A phenylalanine stands out on this target, its aromatic side chain exposed on a helix with arginines and lysines close by. The protein is an ArpU family transcriptional regulator from Listeriaceae, and the binder is a minibinder of 69 residues. Everything said here about structure or binding is computed; nothing has been measured.

Target sequence: MNKCKEAERLLFKYNTLLLSLPKRSMPRRTEDNQLKLTKRIAESTMYTEIRQITDAINKLNGDQREVLLAKYVSQKKRTNIEVYMSIGWSESHYYRLKKAALEGFLTAYYAEQTQAKPVMTH

Starting design: NMSEKEEEIIEKIEDLKESIENIIAYLKELEKSDDDDDDDDDKEEKKILLKYLKKYLTSKGKELIKILQ

The two are predicted to dock like this:
């Protein structure tokens, strides 16, 4: 399985976990599309899975984060065409950026998995 | 306090109802999607969604039973 397909599976899982949340529990988005988890998510049995994926998304640059959130993290299913038309990007730039974003996301996700958590994460 | 437990149970049931409605709406979106990507991606997303729906319902059921004690 290539890196992009593996990354997509994690993002499908992430969106599924978020779809299971009531609207008031959804992560908040900052102006640069960083995700901030709500208190209700921190109390959830799914917290570890949600946090690990959230942290990896937040490590991406702004354009990479925007494309992944627009395509994979939403309450409505959007086609690739709908996404790059709505953002205003060319098709070639969109697919190039999406590939880089998926690969960067997976790299960040597994870097987190292979490092021991600092003691101060309590 | 049984009144607090009753309110907690009602809130969790309402959250569960909302979750199920969100998931159903998204499944309907997947069924009508005409993505120019491979159809296998949409099938994989549906498979993952249903797998995690089962885990979610099981987890919520256990949570509600624990509160009733």

That phenylalanine is the target's F12. Around it lie the basic residues R9, K13, K23, R24, K76 and K77, along with smaller or greasier ones: T16, L19, S20 and P22. The starting design meets them with two helices joined by a loop rich in aspartate. It is the first reference. Each variant is compared with the reference of the moment, and replaces it only by ranking better.

What happens if E44, on binder helix 2, is shortened by one carbon while keeping its charge, as in E44D?

Result: The variant ranks about the same, so the starting design remains the reference. E44 packs on the target's R9 and forms a salt bridge with it; D44 only grazes K5, R9 and F12. The shorter acid probably falls short of R9, a loss the prediction appears to tolerate.

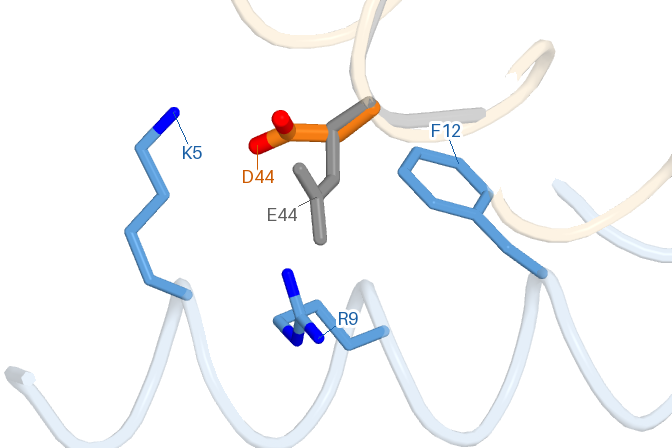
Close-up of E44D, with the old side chain gray, the new one orange and target residues K5, R9 and F12 blue. These views use one predicted model apiece and draw its polar contacts as dashes; a bond that most other predictions lack is treated as absent in the text.

And next door on helix 2, what if the acid at position 45 becomes a greasy, branched side chain, E45I?

Result: This one ranks worse and is not carried forward. E45 packs on the target's F12 and forms a salt bridge with its K77. I45 keeps the first contact but, being uncharged, cannot make the second. Nearby, I48 also loses its packing on R9 and F12.

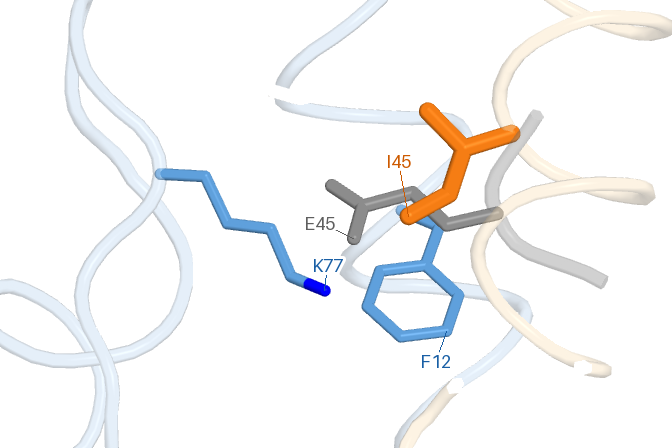
Close-up of E45I, with target residues F12 and K77.

Does a larger, aromatic side chain work at position 49 of helix 2, as in L49Y?

Result: It ranks worse, and the reference stands. L49 packs on the target's T16; Y49 touches both T16 and L19. Yet on helix 1, Y26 loses K76 and L30 loses K77. The bulkier ring may disturb the fit between the chains, so its extra contact brings no predicted gain.

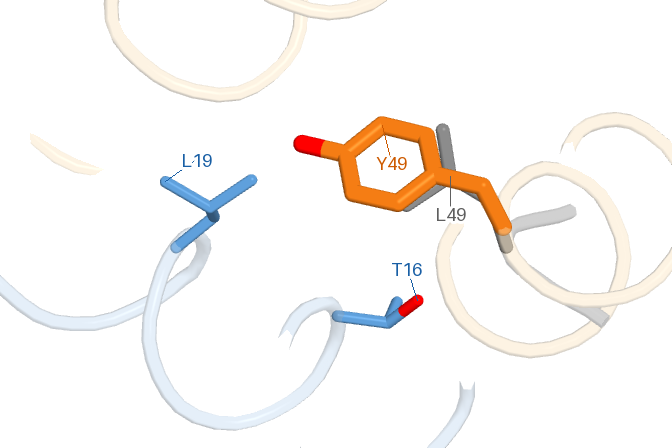
Close-up of L49Y, with target residues T16 and L19.

How does the reference respond when D34, at the end of helix 1, gains one carbon in D34E?

Result: No real change in rank, and the mutation is left out. Neither the old side chain nor the new one holds a steady contact with the target. With the charge also unchanged, there is little reason to expect an effect.

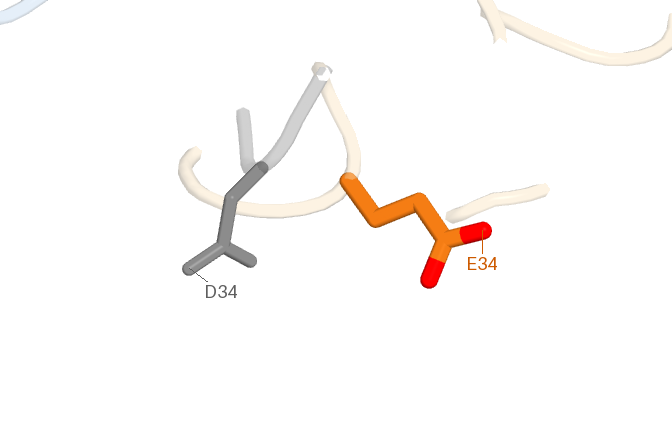
Close-up of D34E, where no target residue is close enough to be drawn.

What if E45 on helix 2 becomes polar but uncharged, E45N?

Result: The variant ranks worse, leaving the reference as it was. N45 still packs on the target's F12, but the salt bridge from E45 to K77 is gone. S33 picks up a hydrogen bond to K77, which does not make up the difference. Loss of the negative charge is a likely reason.

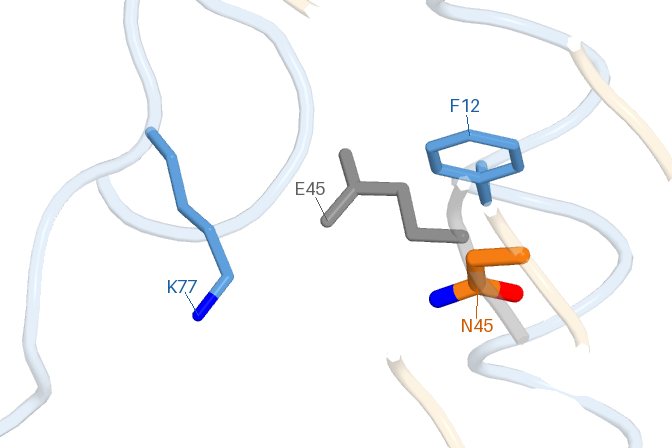
Close-up of E45N, with target residues F12 and K77.

On helix 1, can E29 give up its charge for a hydrophobic side chain, E29I?

Result: It ranks worse, so E29 stays. Both side chains pack on the target's K77, but Y26 loses its contact with K76. An oily isoleucine is probably a poor neighbor for charged lysines.

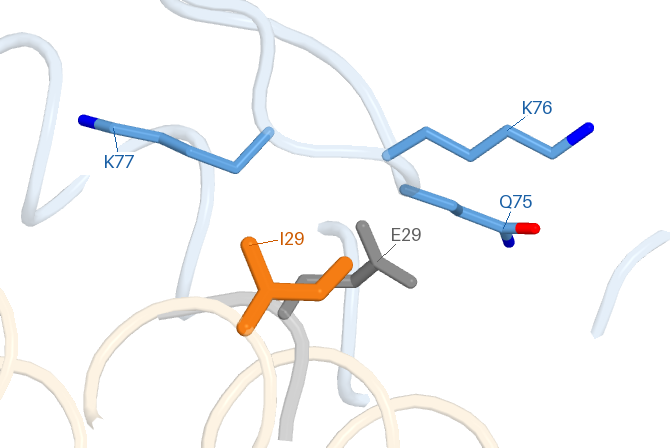
Close-up of E29I, with target residues Q75, K76 and K77.

What do two neighboring changes on helix 2 do together, E44Y + E45Q?

Result: Together they rank worse, and neither is kept. Y44 packs on the target's R9 and F12 but lacks the acid that paired with R9. Q45 stays on F12 without the salt bridge to K77. I48 also loses R9 and K13. Two negative charges disappear at a basic surface, which may explain the drop, though this variant cannot divide the blame.

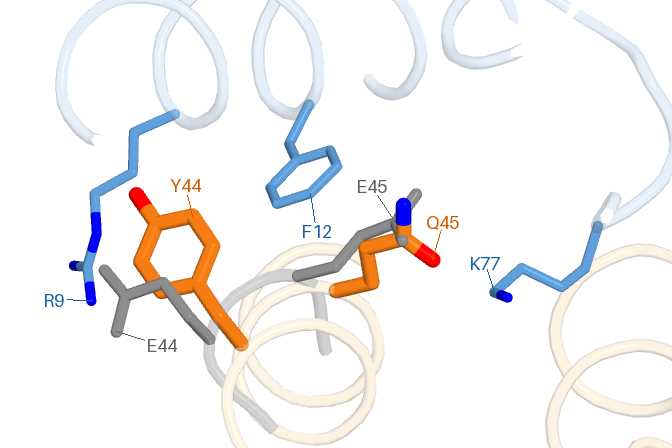
Close-up of E44Y + E45Q, with target residues R9, F12 and K77.

What if helix 1 takes a bigger hydrophobic residue while the start of helix 2 reverses a charge, I23F + D41K?

Result: The pair ranks worse, and the starting design is still the reference. F23 packs on the target's L19 and S20, where I23 barely reached L19. K41 swaps a salt bridge with K5 for one with E8. Meanwhile D42 loses its salt bridge with K77. The local gains do not carry through to the ranking, and the two mutations are not separated.

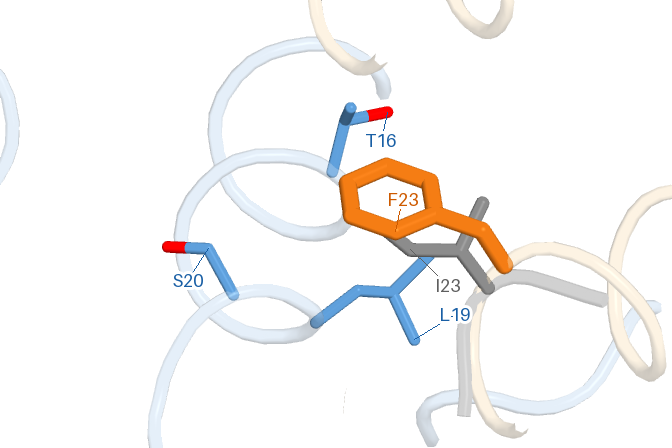
Close-up of I23F from this pair, with target residues T16, L19 and S20.

What follows from trimming a side chain on each helix, E11D + Y56N?

Result: The variant ranks level with the reference and is not adopted. E11 has a salt bridge with the target's R24, while D11 holds no steady contact. Y56 packs on S20, which N56 hardly meets. Both replacements are smaller, which probably explains the lost contacts, and the prediction seems able to spare them.

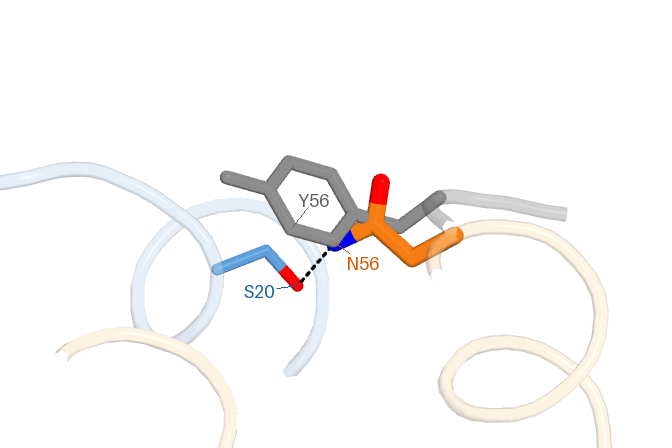
Close-up of Y56N from this pair, with target residue S20.

Could N22, in the middle of helix 1, be exchanged for a hydrophobic residue, N22L?

Result: It makes no clear difference to the rank, so N22 remains. Its side chain hydrogen-bonds to the backbone of the target's L19 and packs there. L22 cannot make that hydrogen bond and packs on Q75 instead, while E18 loses P22. One contact may roughly offset the other.

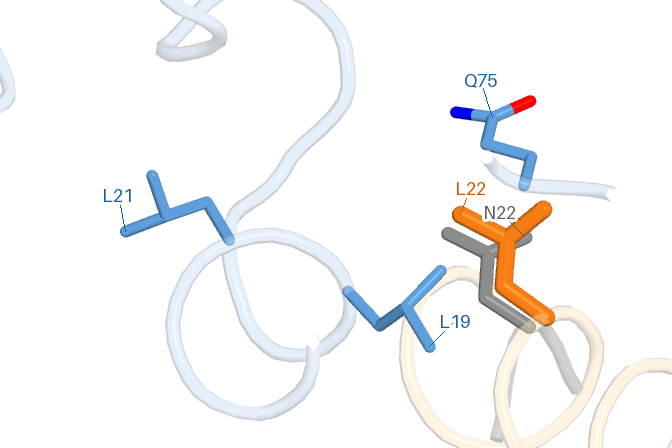
Close-up of N22L, with target residues L19, L21 and Q75.

What becomes of the design when one acid on each helix changes, E29N + E45D?

Result: It ranks far worse, and the reference is unchanged. The model no longer places this binder on the target with confidence, so its new contacts cannot be read. In the reference, E29 packs on the target's K77, and E45 packs on F12 and pairs with K77. Which mutation does the damage is unresolved here.

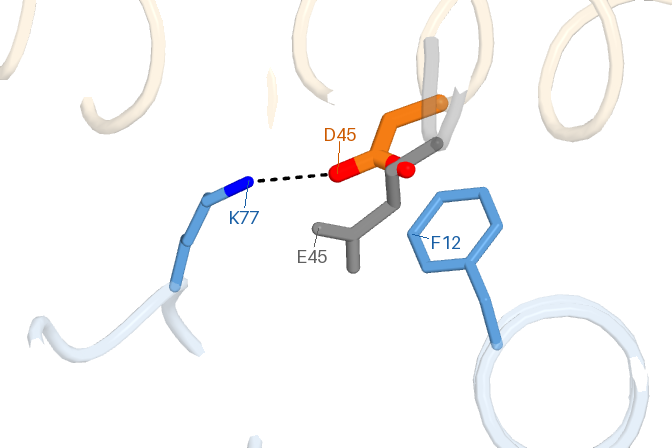
Close-up of E45D from this pair, with target residues F12 and K77.

In the loop between the helices, what does replacing an acid with a greasy residue do, D37L?

Result: The rank hardly moves, and D37 is retained. It forms a hydrogen bond with the target's N80 and a salt bridge with K98; L37 has no steady contact at all. These polar links seem to add little to predicted binding, perhaps because water can satisfy the same charges.

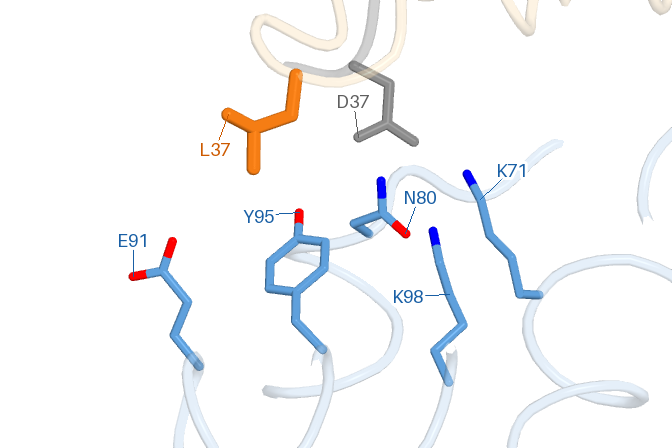
Close-up of D37L, with target residues K71, N80, E91, Y95 and K98.

What if Y26, on helix 1, trades its aromatic ring for a small acid, Y26D?

Result: The variant ranks far worse, so Y26 stays. The tyrosine packs on the target's L19, Q75, K76 and K77. With D26, the binder has no reliable placement. A small charged group probably cannot cover that patch as a broad ring does, even with lysines nearby.

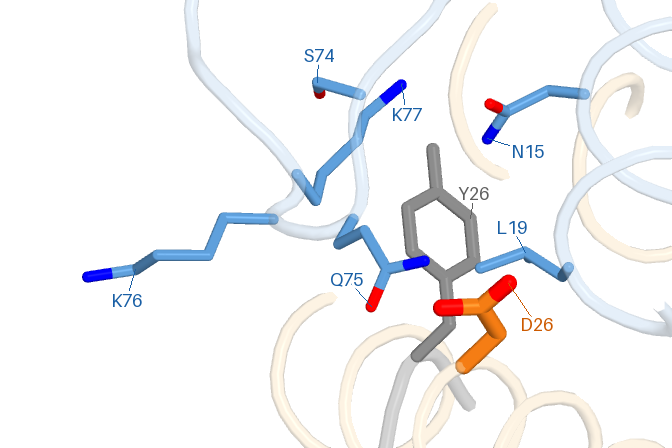
Close-up of Y26D, laid onto the earlier design's pose, with target residues N15, L19, S74, Q75, K76 and K77.

And if E29 on helix 1 becomes a small hydroxyl residue, E29S?

Result: This variant ranks better and becomes the new reference, so S29 is carried forward. E29 packed on the target's K77 without a salt bridge. S29 packs on K76, and its side chain hydrogen-bonds to the backbone of K77. A small polar group may suit this spot better than a longer acid.

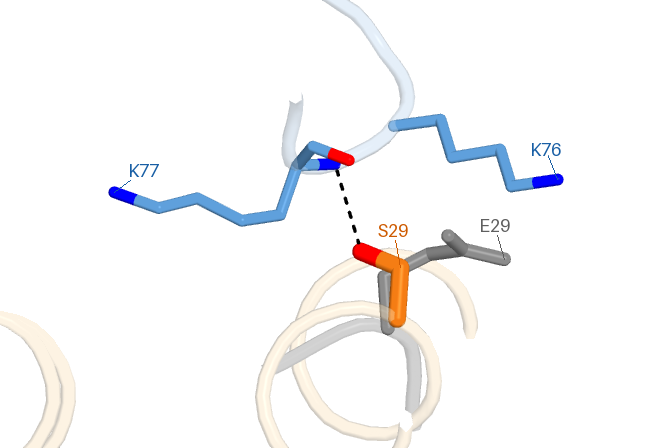
Close-up of E29S, with target residues K76 and K77.

With S29 in place, does lengthening the acid near the start of helix 2 matter, D42E?

Result: It ranks about the same, and the reference keeps D42. That aspartate only just reaches the target's K77, and E42 has no steady contact. Since the charge is kept and little contact was there to lose, a flat result is unsurprising.

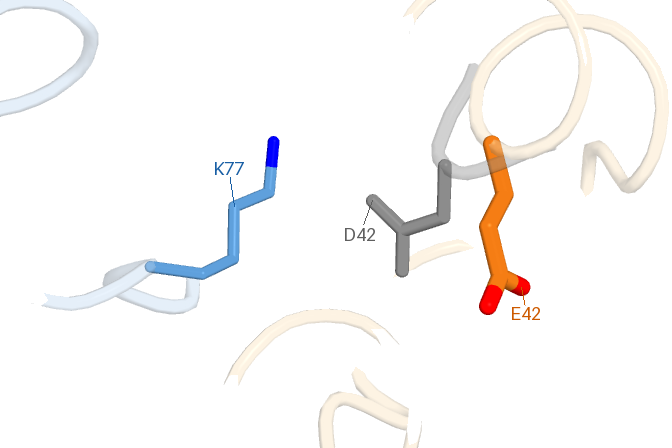
Close-up of D42E, with target residue K77.

What if two adjacent glutamates on helix 2 change at once, E44Q + E45D?

Result: The variant ranks far worse and is set aside. Q44 loses both the packing and the salt bridge that E44 had with the target's R9. D45 still packs on F12 and pairs with K77. I48 lets go of R9, and loop residue D35 loses T79 and N80. The contacts do not fully explain so large a drop, nor do they assign it to one mutation.

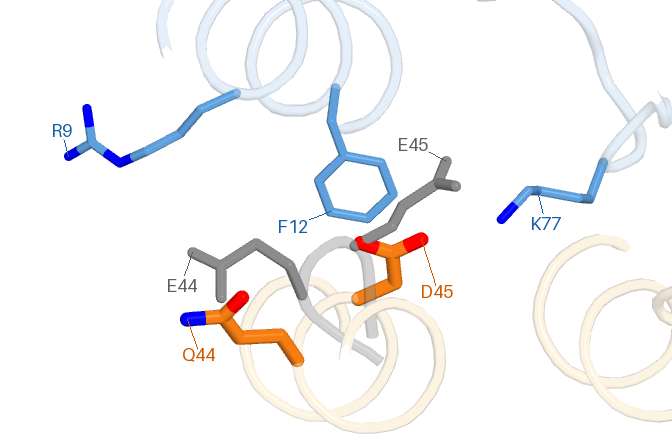
Close-up of E44Q + E45D, with target residues R9, F12 and K77.

How does E11D fare alone, near the start of helix 1?

Result: It ranks much as the reference does, and E11 is kept. The salt bridge with the target's R24 disappears, as it did when this mutation was paired with Y56N. The shorter side chain probably cannot reach, but that loss again leaves the rank roughly level.

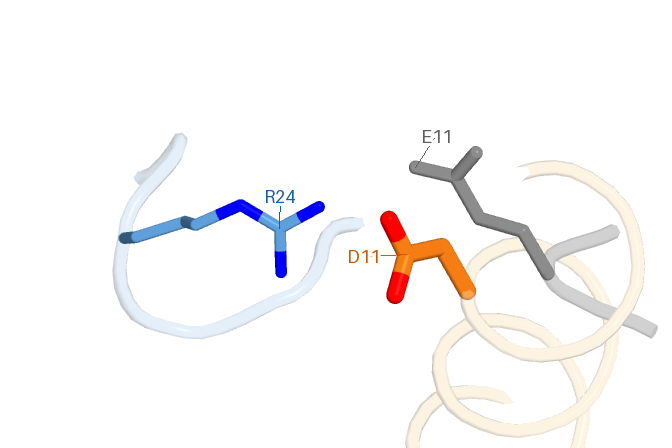
Close-up of E11D, with target residue R24.

What comes of reversing a charge at the end of helix 1 and shrinking a hydrophobic residue on helix 2, D34K + L53A?

Result: The pair ranks better, and both mutations join S29 in the new reference. Neither new side chain gains a firm contact: K34 has none, and A53 just brushes the target's T16. The changes lie elsewhere, as E18 packs on K23, E45 packs on K77, and Y56 moves from S20 to L17. The smaller alanine may let the helix settle differently, but the credit cannot be divided.

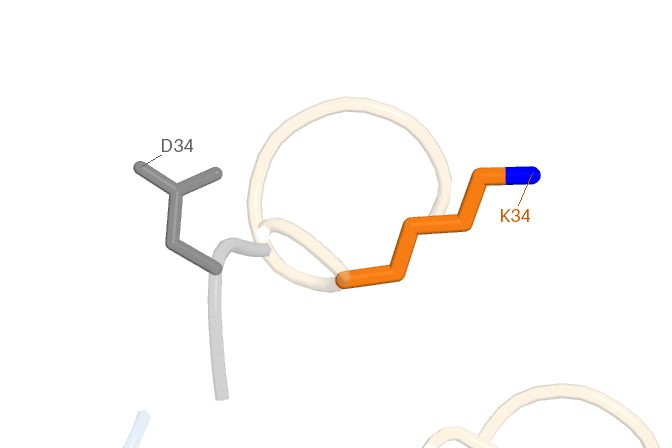
Close-up of D34K from this pair, with the old binder laid onto the new pose and no target residue close enough to be drawn.

Against this updated reference, what does shortening the acid at position 45 do by itself, E45D?

Result: It ranks far worse, and E45 stays. E45 packs on the target's F12 and K77 and forms a salt bridge with K77. D45 keeps F12 but pairs with R9 instead, while E44 loses its own salt bridge with R9 and I48 leaves F12. The charge is unchanged, so the shorter reach is the likely problem.

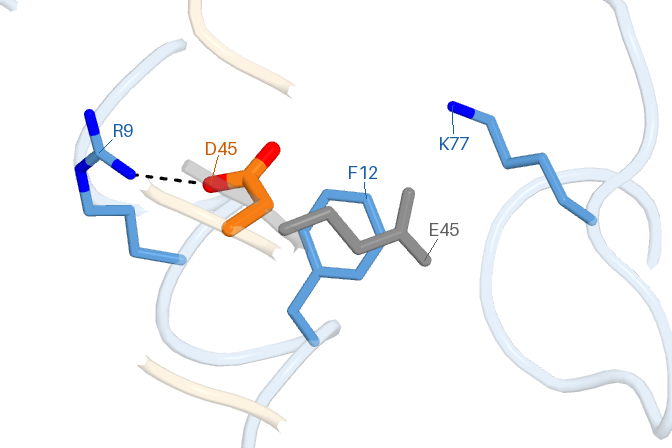
Close-up of E45D, with target residues R9, F12 and K77.

Which design ends up best?

Result: The last reference, which is the starting design with E29S + D34K + L53A. It ranks far better than the start, and its predicted interface is confident.

Final design: NMSEKEEEIIEKIEDLKESIENIIAYLKSLEKSKDDDDDDDDKEEKKILLKYAKKYLTSKGKELIKILQ

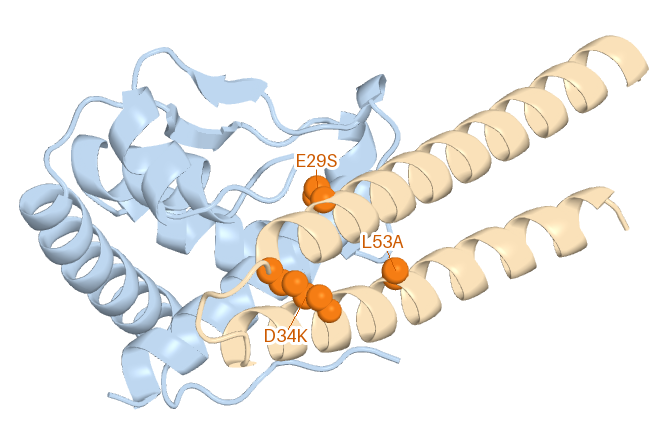
The whole final complex, target pale blue and binder pale orange, with the side chains that differ from the start as orange spheres.

What, then, does this target want from a binder?

Result: The predictions favor an acid of the right length at position 45, where glutamate can pack on the target's F12 and pair with K77. Isoleucine and asparagine rank worse there, and aspartate alone far worse, so neither charge nor length seems enough without the other. Position 26 favors a broad aromatic ring over L19, Q75, K76 and K77; aspartate is the only replacement tried. Position 29 favors a small hydroxyl side chain that can hydrogen-bond to the backbone of K77, and isoleucine is best avoided. Leucine suits position 49, beside T16, better than tyrosine.

Other contacts look more forgiving. E11 can lose its salt bridge with R24, D37 its links to N80 and K98, and N22 its hydrogen bond to L19, each with little change in rank. E44D is also tolerated, although larger changes at 44 were tried only alongside changes at 45. Lysine at 34 and alanine at 53 are favored as a pair, with their separate shares unknown. The broader lesson is to fit acids to the basic rim by length as well as charge, keep the tyrosine, and not assume that every added contact improves predicted binding.